Scientist: What kind of surface does the binder cover on this target?

Colleague: The target is an adhesin, possibly just one domain of it. The patch spans several strands and neighboring loops, and is largely polar: serines, glutamines and asparagines, with an arginine and a few hydrophobic side chains. Every structure and every effect on binding here comes from a computer model, and none is measured.

Scientist: The target sequence is: MSKRFTLAALAALPIAFASVGAQAQMARYCDGRIVANSFYSNVQSNGSRSSVPYFVQLQNQSGESIRYTVRFTAPHIIGAQNGSVVAHLASYQQVTVQLGQQNFNNPSGTGQLSQADMIRYTQVTCPR

The starting binder, a nanobody, is: EVQLVESGGGLVQAGGSLRLSCVASGIIDDDNYLAWYRQPPGNERDWVATIWDDITTYADSVKGRFTVSRDNAKNTLYLQMNSLEPEDTATYYCWDANRRIWGQGTLVTVSS

This is the structural model for those sequences.
């Protein structure tokens, strides 16, 4: 049973074109042992209001299982990751983490965070 | 100060149904981001479902079987659980993300 949602709506350029060795690492954490391969969001709407959950796809680049926490410090986020939950990521595995959610009084999520914003506000820490 | 109290858990056979309630001691409304989580024995707490306004989202493992809803007049969040499976056995918690408070949980046990 997985906590992850892997649906991605990406902005300007499709990442699916990149080869395995050319996939951009959008951020590095824990001395490079964890990398973020993707930051994305999905807009969900009832026609007048919208909800925008934000996600990061993390990958363990090491040969060991890693304990990690996630903090998302962007303003106006409901349910933001705050570092209080320690999770595990097995060697070389990926996980999709919901960073938090932002709600809008418009149907399209106008005003949502960019990928650069998501990177700026995300911290991943690896406690022992 | 605001407390969340879950109820409605219990023992049920696979294929059965349960409805969980989470009563808040303060006002909840359409702007509250409310969620259900569950913690299977010996495991971490997993997200189950979220409601904000009339927008609902579900974990893949429960889509089509579980329905989250809210009654603002009663300050109550509900989780209707149908077609229960043994893998749904867990302590279920409600979460108010705006206030960052958890309920104390209600145990659901699904037997074969």

Numbering runs straight along each chain, with no antibody scheme. How does this binder sit?

Colleague: The model cannot place it on the target with confidence. It is our initial working design, against which candidates are compared until one improves on it.

Scientist: What does D31→N + D53→L do to the binder?

Colleague: Predicted affinity is lower. The edits remove negative charges from two of its binding loops, CDR1 and CDR2. Neither version has a reliable placement, so I cannot trace the drop to a contact.

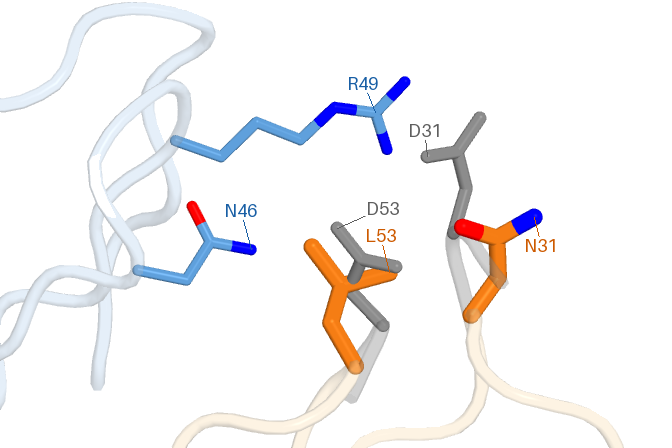
D31→N + D53→L near target N46 and R49, with old side chains gray, new ones orange and target residues blue. These views use one predicted model apiece and draw its polar contacts as dashes; some don't hold up in repeat predictions, and the text doesn't count them.

Scientist: And D30→H + D54→N, in the same loops?

Colleague: That is a poorer predicted binder. Two aspartates give way to largely neutral groups that can still hydrogen bond, but the docking remains uncertain and the cause is unclear.

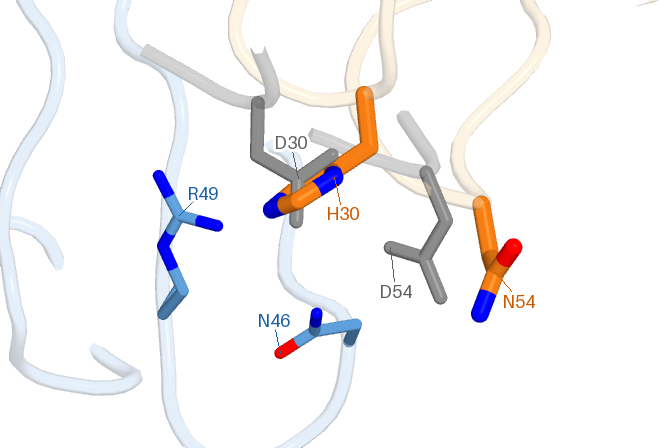
D30→H + D54→N, shown with target N46 and R49.

Scientist: What about A97→W, in CDR3?

Colleague: The modelled interaction gets weaker. A methyl group becomes a bulky double ring, though without a trustworthy pose, crowding is only a guess.

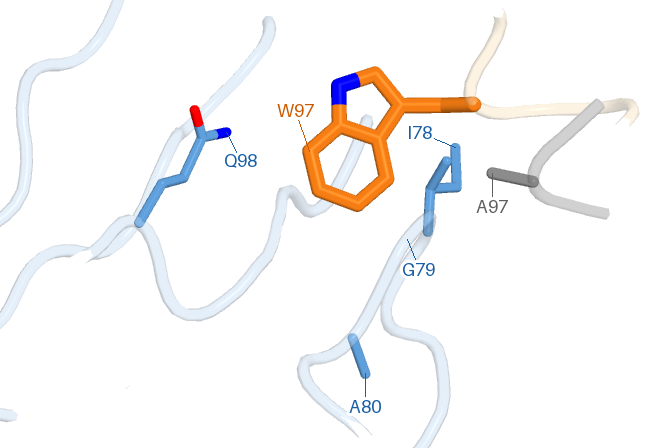
A97→W beside target I78, G79, A80 and Q98.

Scientist: How does Y58→L + A97→F fare?

Colleague: Predicted affinity is about the same. CDR2 loses an aromatic ring and CDR3 gains one, and the binder still finds no definite position. The edits could each be neutral or could offset each other. Neither is kept.

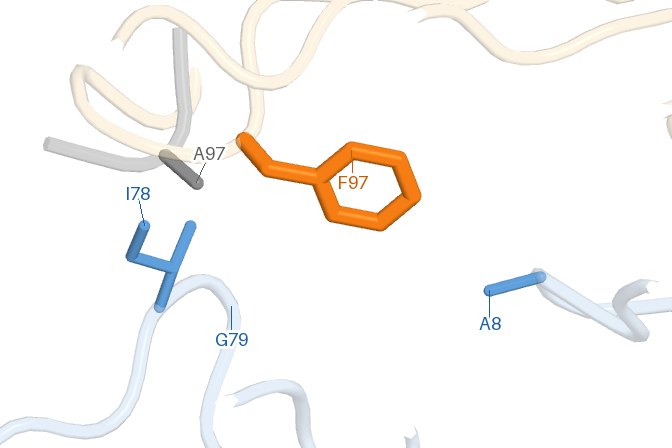
A97→F with target A8, I78 and G79.

Scientist: Suppose CDR2 takes D53→S + D54→Y.

Colleague: Then predicted affinity is lower. Adjacent acids become a small hydroxyl side chain and a large aromatic one, with no dependable contacts before or after to explain the loss.

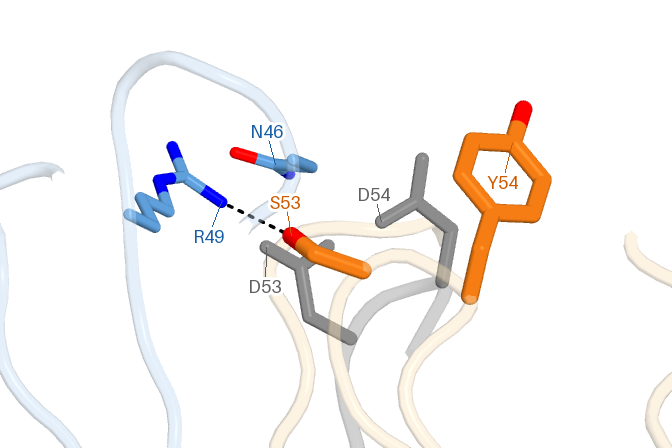
D53→S + D54→Y near target N46 and R49.

Scientist: What happens with D30→N + D53→G?

Colleague: The modelled interaction weakens. CDR1 and CDR2 each lose a charge, and glycine allows the backbone more freedom. With the pose unresolved, I cannot say which matters.

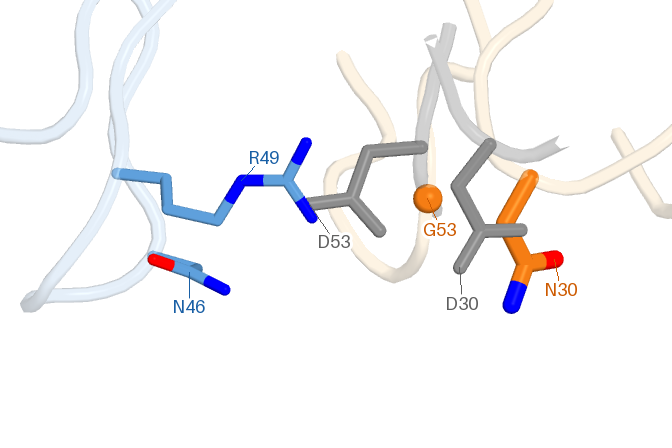
D30→N + D53→G alongside target N46 and R49.

Scientist: And D31→S + T57→E?

Colleague: This candidate is a poorer predicted binder. It removes an acid from CDR1 and adds one to CDR2, so net charge is unchanged, but it offers no credible interface to interpret.

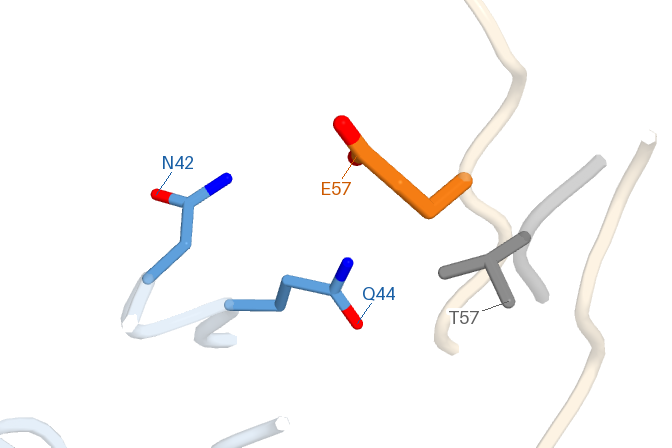
T57→E with target N42 and Q44.

Scientist: What does D31→M do by itself?

Colleague: Predicted affinity falls. Here one edit is responsible: a flexible, hydrophobic side chain replaces a short acid in CDR1. The starting design may prefer something polar there, but no reliable contact shows why.

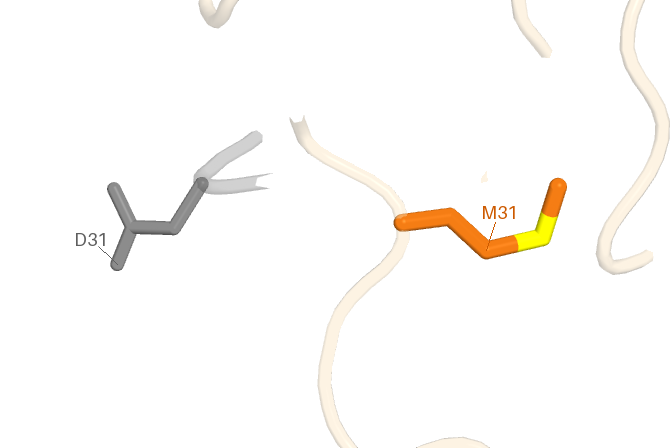
D31→M, with the old binder laid onto the new pose and no target residue close enough to draw.

Scientist: How about I55→N + R100→Q?

Colleague: The modelled interaction is weaker. Amides replace a hydrophobic side chain in CDR2 and a positive one in CDR3. Placement stays doubtful, leaving the result unexplained.

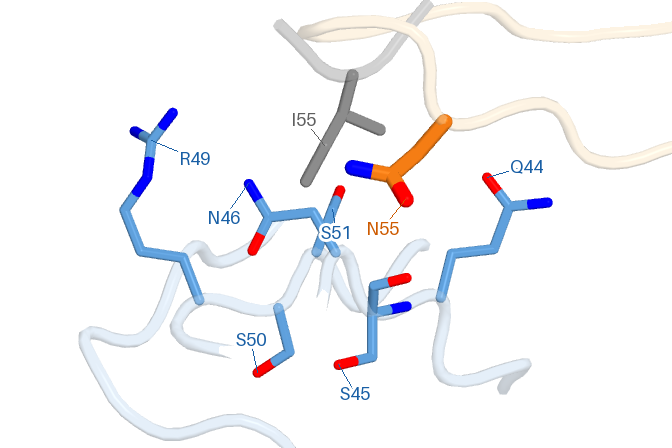
I55→N near target Q44, S45, N46, R49, S50 and S51.

Scientist: And A97→V?

Colleague: Predicted affinity hardly moves. The modest added bulk in CDR3 is tolerated where tryptophan is not, but it does nothing to settle the pose. The working design is still the starting sequence.

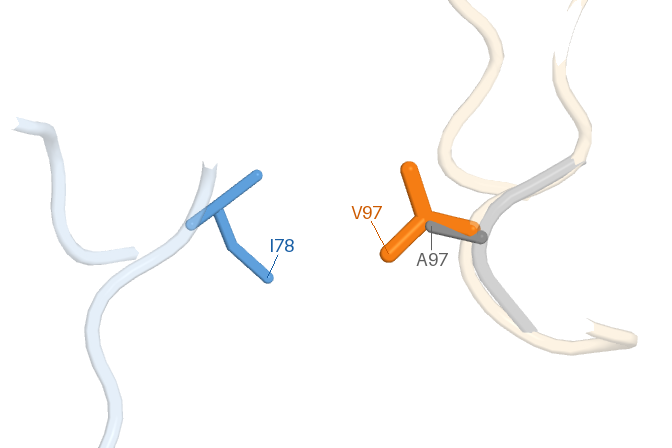
A97→V beside target I78, with the old binder laid onto the new pose.

Scientist: What comes of Y33→G + I55→F?

Colleague: Predicted affinity is much higher, and this becomes the working design. The model now places the binder confidently. Its F55, in CDR2, rests against target Q44, S45, N46, R49, S50 and S51, where a loop runs into a strand. Its G33, in CDR1, makes no consistent contact with the target.

Scientist: Why would phenylalanine suit such a polar stretch?

Colleague: Polar residues also have backbone and carbon atoms that a flat ring can lie against, so F55 plausibly anchors the pose. But removing the binder's Y33 might clear an obstruction or let CDR1 reshape. The edits arrive together, so the credit belongs to the pair.

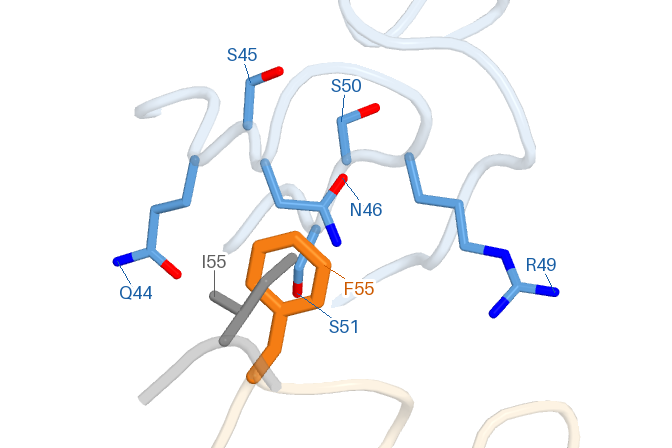
I55→F with target Q44, S45, N46, R49, S50 and S51.

Scientist: On that working design, what does D31→N do?

Colleague: The modelled interaction is about as strong as before. In CDR1, the binder's D31 forms a salt bridge with target R49, whereas N31 makes a hydrogen bond to it. The binder's framework W47 also gains contact with target Q98. A neutral polar partner for the arginine seems sufficient here, though the extra contact may compensate. D31 stays.

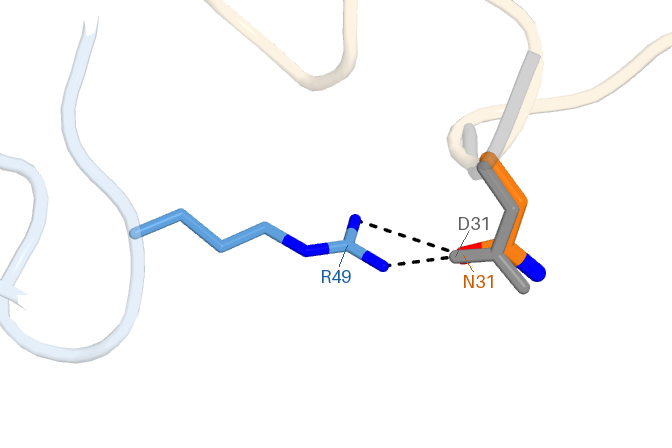
D31→N next to target R49.

Scientist: What about T50→L + F55→W, both in CDR2?

Colleague: That is a much poorer predicted binder. Beforehand, the binder's T50 touches target I78 and its F55 lies along the target stretch from Q44 to S51. Afterwards there is no convincing pose. Tryptophan may be too large for that spot, or leucine may fit badly near target I78; this candidate cannot separate the two.

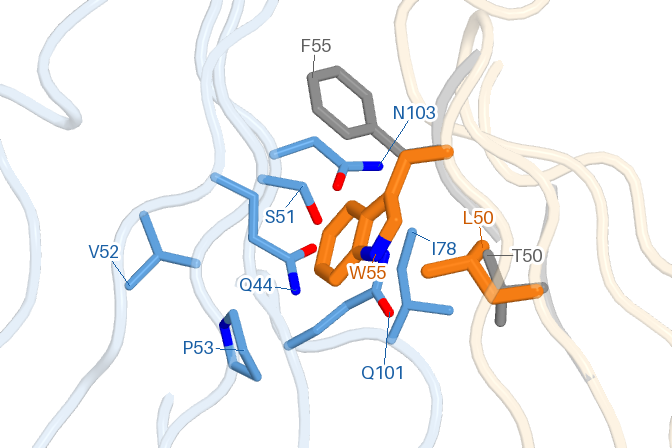
T50→L + F55→W laid onto the earlier design's pose, with target residues including Q44, S51, I78 and Q101.

Scientist: And D29→T + F55→I?

Colleague: Predicted affinity is far lower. The defined pose disappears, although the binder's G33 remains. Its D29, in CDR1, has no lasting target contact to lose, which makes the loss of the F55 ring the likelier cause. Isoleucine is hydrophobic too, but lacks that flat face.

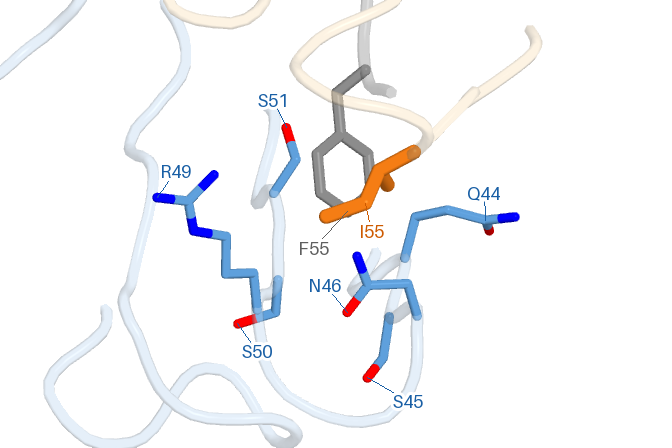
F55→I near target Q44, S45, N46, R49, S50 and S51.

Scientist: How does D31→Y + F55→S turn out?

Colleague: The modelled interaction gets much weaker. The binder gives up both its D31 salt bridge to target R49 and the F55 packing, and can no longer be placed reliably. Serine matches the polarity of the target there, but is probably too small to cover the same surface.

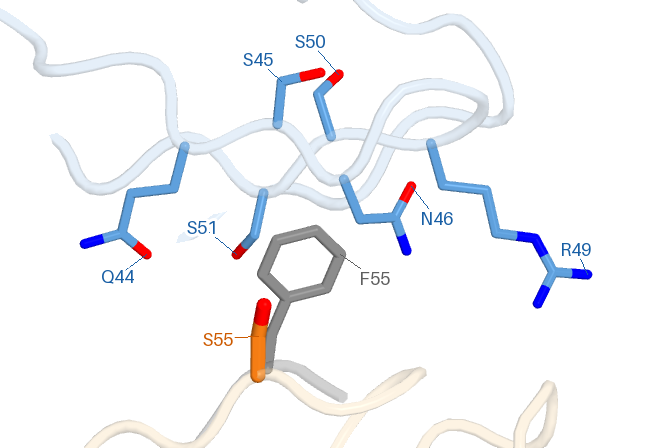
F55→S laid onto the earlier design's pose, with target Q44, S45, N46, R49, S50 and S51.

Scientist: And with D30→W + F55→S?

Colleague: It is a far poorer predicted binder, again with uncertain docking. The binder's D30, in CDR1, only grazes target R49, and this time D31 is intact. Tryptophan could do harm of its own, but losing F55 is the common thread in these collapses, suggesting that the pose depends on it.

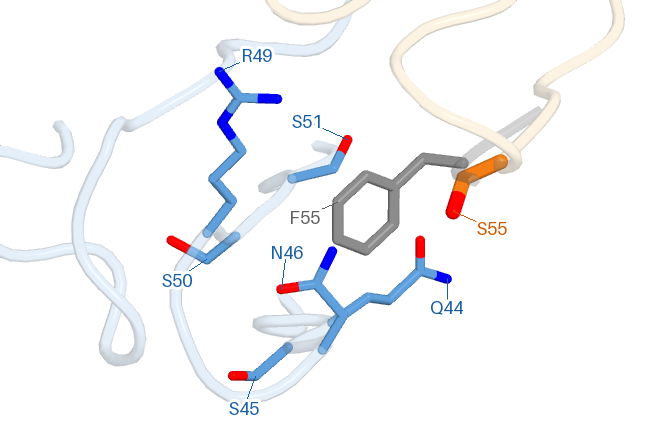
F55→S laid onto the earlier design's pose, beside target Q44, S45, N46, R49, S50 and S51.

Scientist: What does T57→N do in CDR2?

Colleague: Predicted affinity is higher, and the edit joins the working design. The binder's T57 lies against target Q101 and hydrogen bonds to it. N57 does both and adds a hydrogen bond to target Q98, while the backbone of binder Y58 also gains one to that residue. Asparagine's amide reaches farther than threonine's hydroxyl and has both donor and acceptor groups, which probably helps it link the two glutamines.

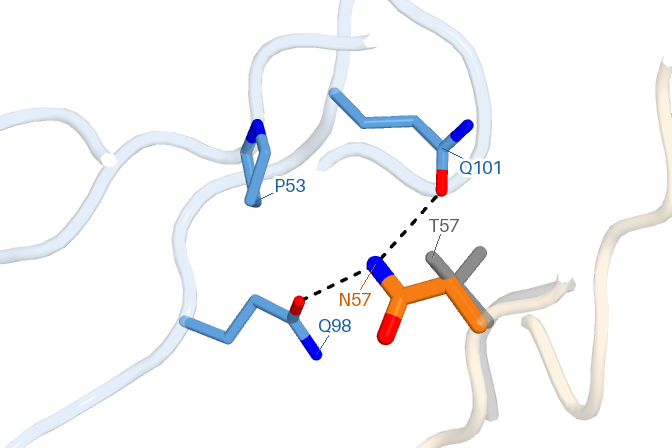
T57→N with target P53, Q98 and Q101.

Scientist: And D54→N?

Colleague: The modelled interaction is essentially unchanged. Aspartate and asparagine at this CDR2 position both hydrogen bond to target N46. That partner is neutral, so the charge appears to add little. The edit is not carried forward.

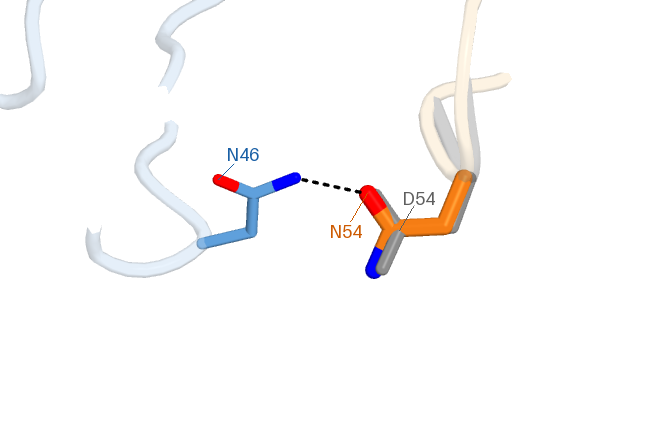
D54→N beside target N46.

Scientist: What about T50→M + D54→E?

Colleague: This is a better predicted binder, and it becomes the working design. Both edits lengthen CDR2 side chains. The binder's M50 touches target I78 and Q101, as T50 does, while E54 rests against target N46 without the hydrogen bond that D54 makes. Flexible methionine may fill the space beside the isoleucine more snugly, but the contacts do not establish why the pair helps, or which edit contributes more.

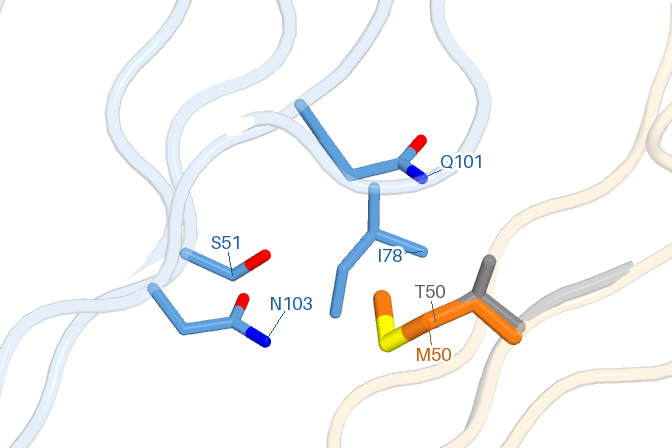
T50→M with target S51, I78, Q101 and N103.

Scientist: Which design is best overall?

Colleague: That one, carrying Y33→G + T50→M + D54→E + I55→F + T57→N. Its predicted affinity is far higher than at the start, and its modelled interface is confident.

Its sequence is: EVQLVESGGGLVQAGGSLRLSCVASGIIDDDNGLAWYRQPPGNERDWVAMIWDEFTNYADSVKGRFTVSRDNAKNTLYLQMNSLEPEDTATYYCWDANRRIWGQGTLVTVSS

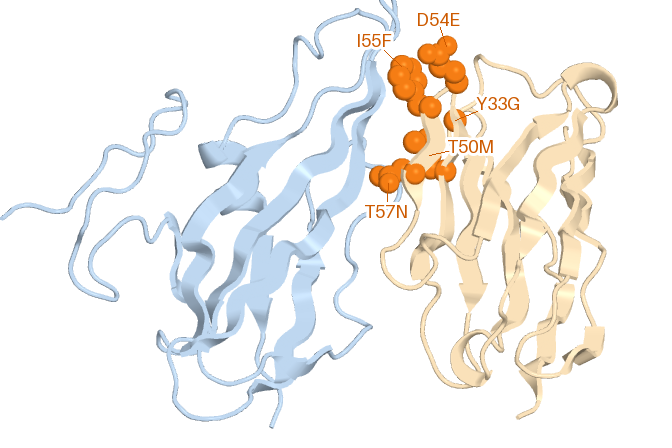
The whole final complex, with the target pale blue, the binder pale orange and side chains that differ from the start as orange spheres.

Scientist: So what does this target want from a binder?

Colleague: The predictions favor an interface centered on CDR2. They favor phenylalanine at binder position 55, against the target's Q44 to S51 stretch, together with glycine at 33. At 57 they favor asparagine, hydrogen bonding to target Q98 and Q101, with the binder's Y58 backbone also engaging Q98. Methionine at 50, against target I78 and Q101, and glutamate at 54, against target N46, are favored as a pair.

Target R49 forms salt bridges with binder D31 and D53, though asparagine does about as well at 31. The binder's aromatic W52 lies against target R49, N103 and F104, and its small A97 touches target I78. The framework takes part too: binder Y37 and W47 meet target G79, while binder E44, R45 and D46 engage the target loop around N82 and S84. Those framework residues and W52 are never varied, so their ideal side chains are unknown.

Scientist: And what should a designer avoid?

Colleague: Chiefly, replacing the binder's F55. Tryptophan, isoleucine and serine there all come with large predicted losses, though always alongside a second edit. Methionine at 31, tryptophan at 97 and the paired removals of loop aspartates are also disfavored, but only in the poorly placed starting design, so those warnings are less certain. The predictions favor keeping the ring at 55 and giving the target's polar side chains well-placed hydrogen-bonding partners around it.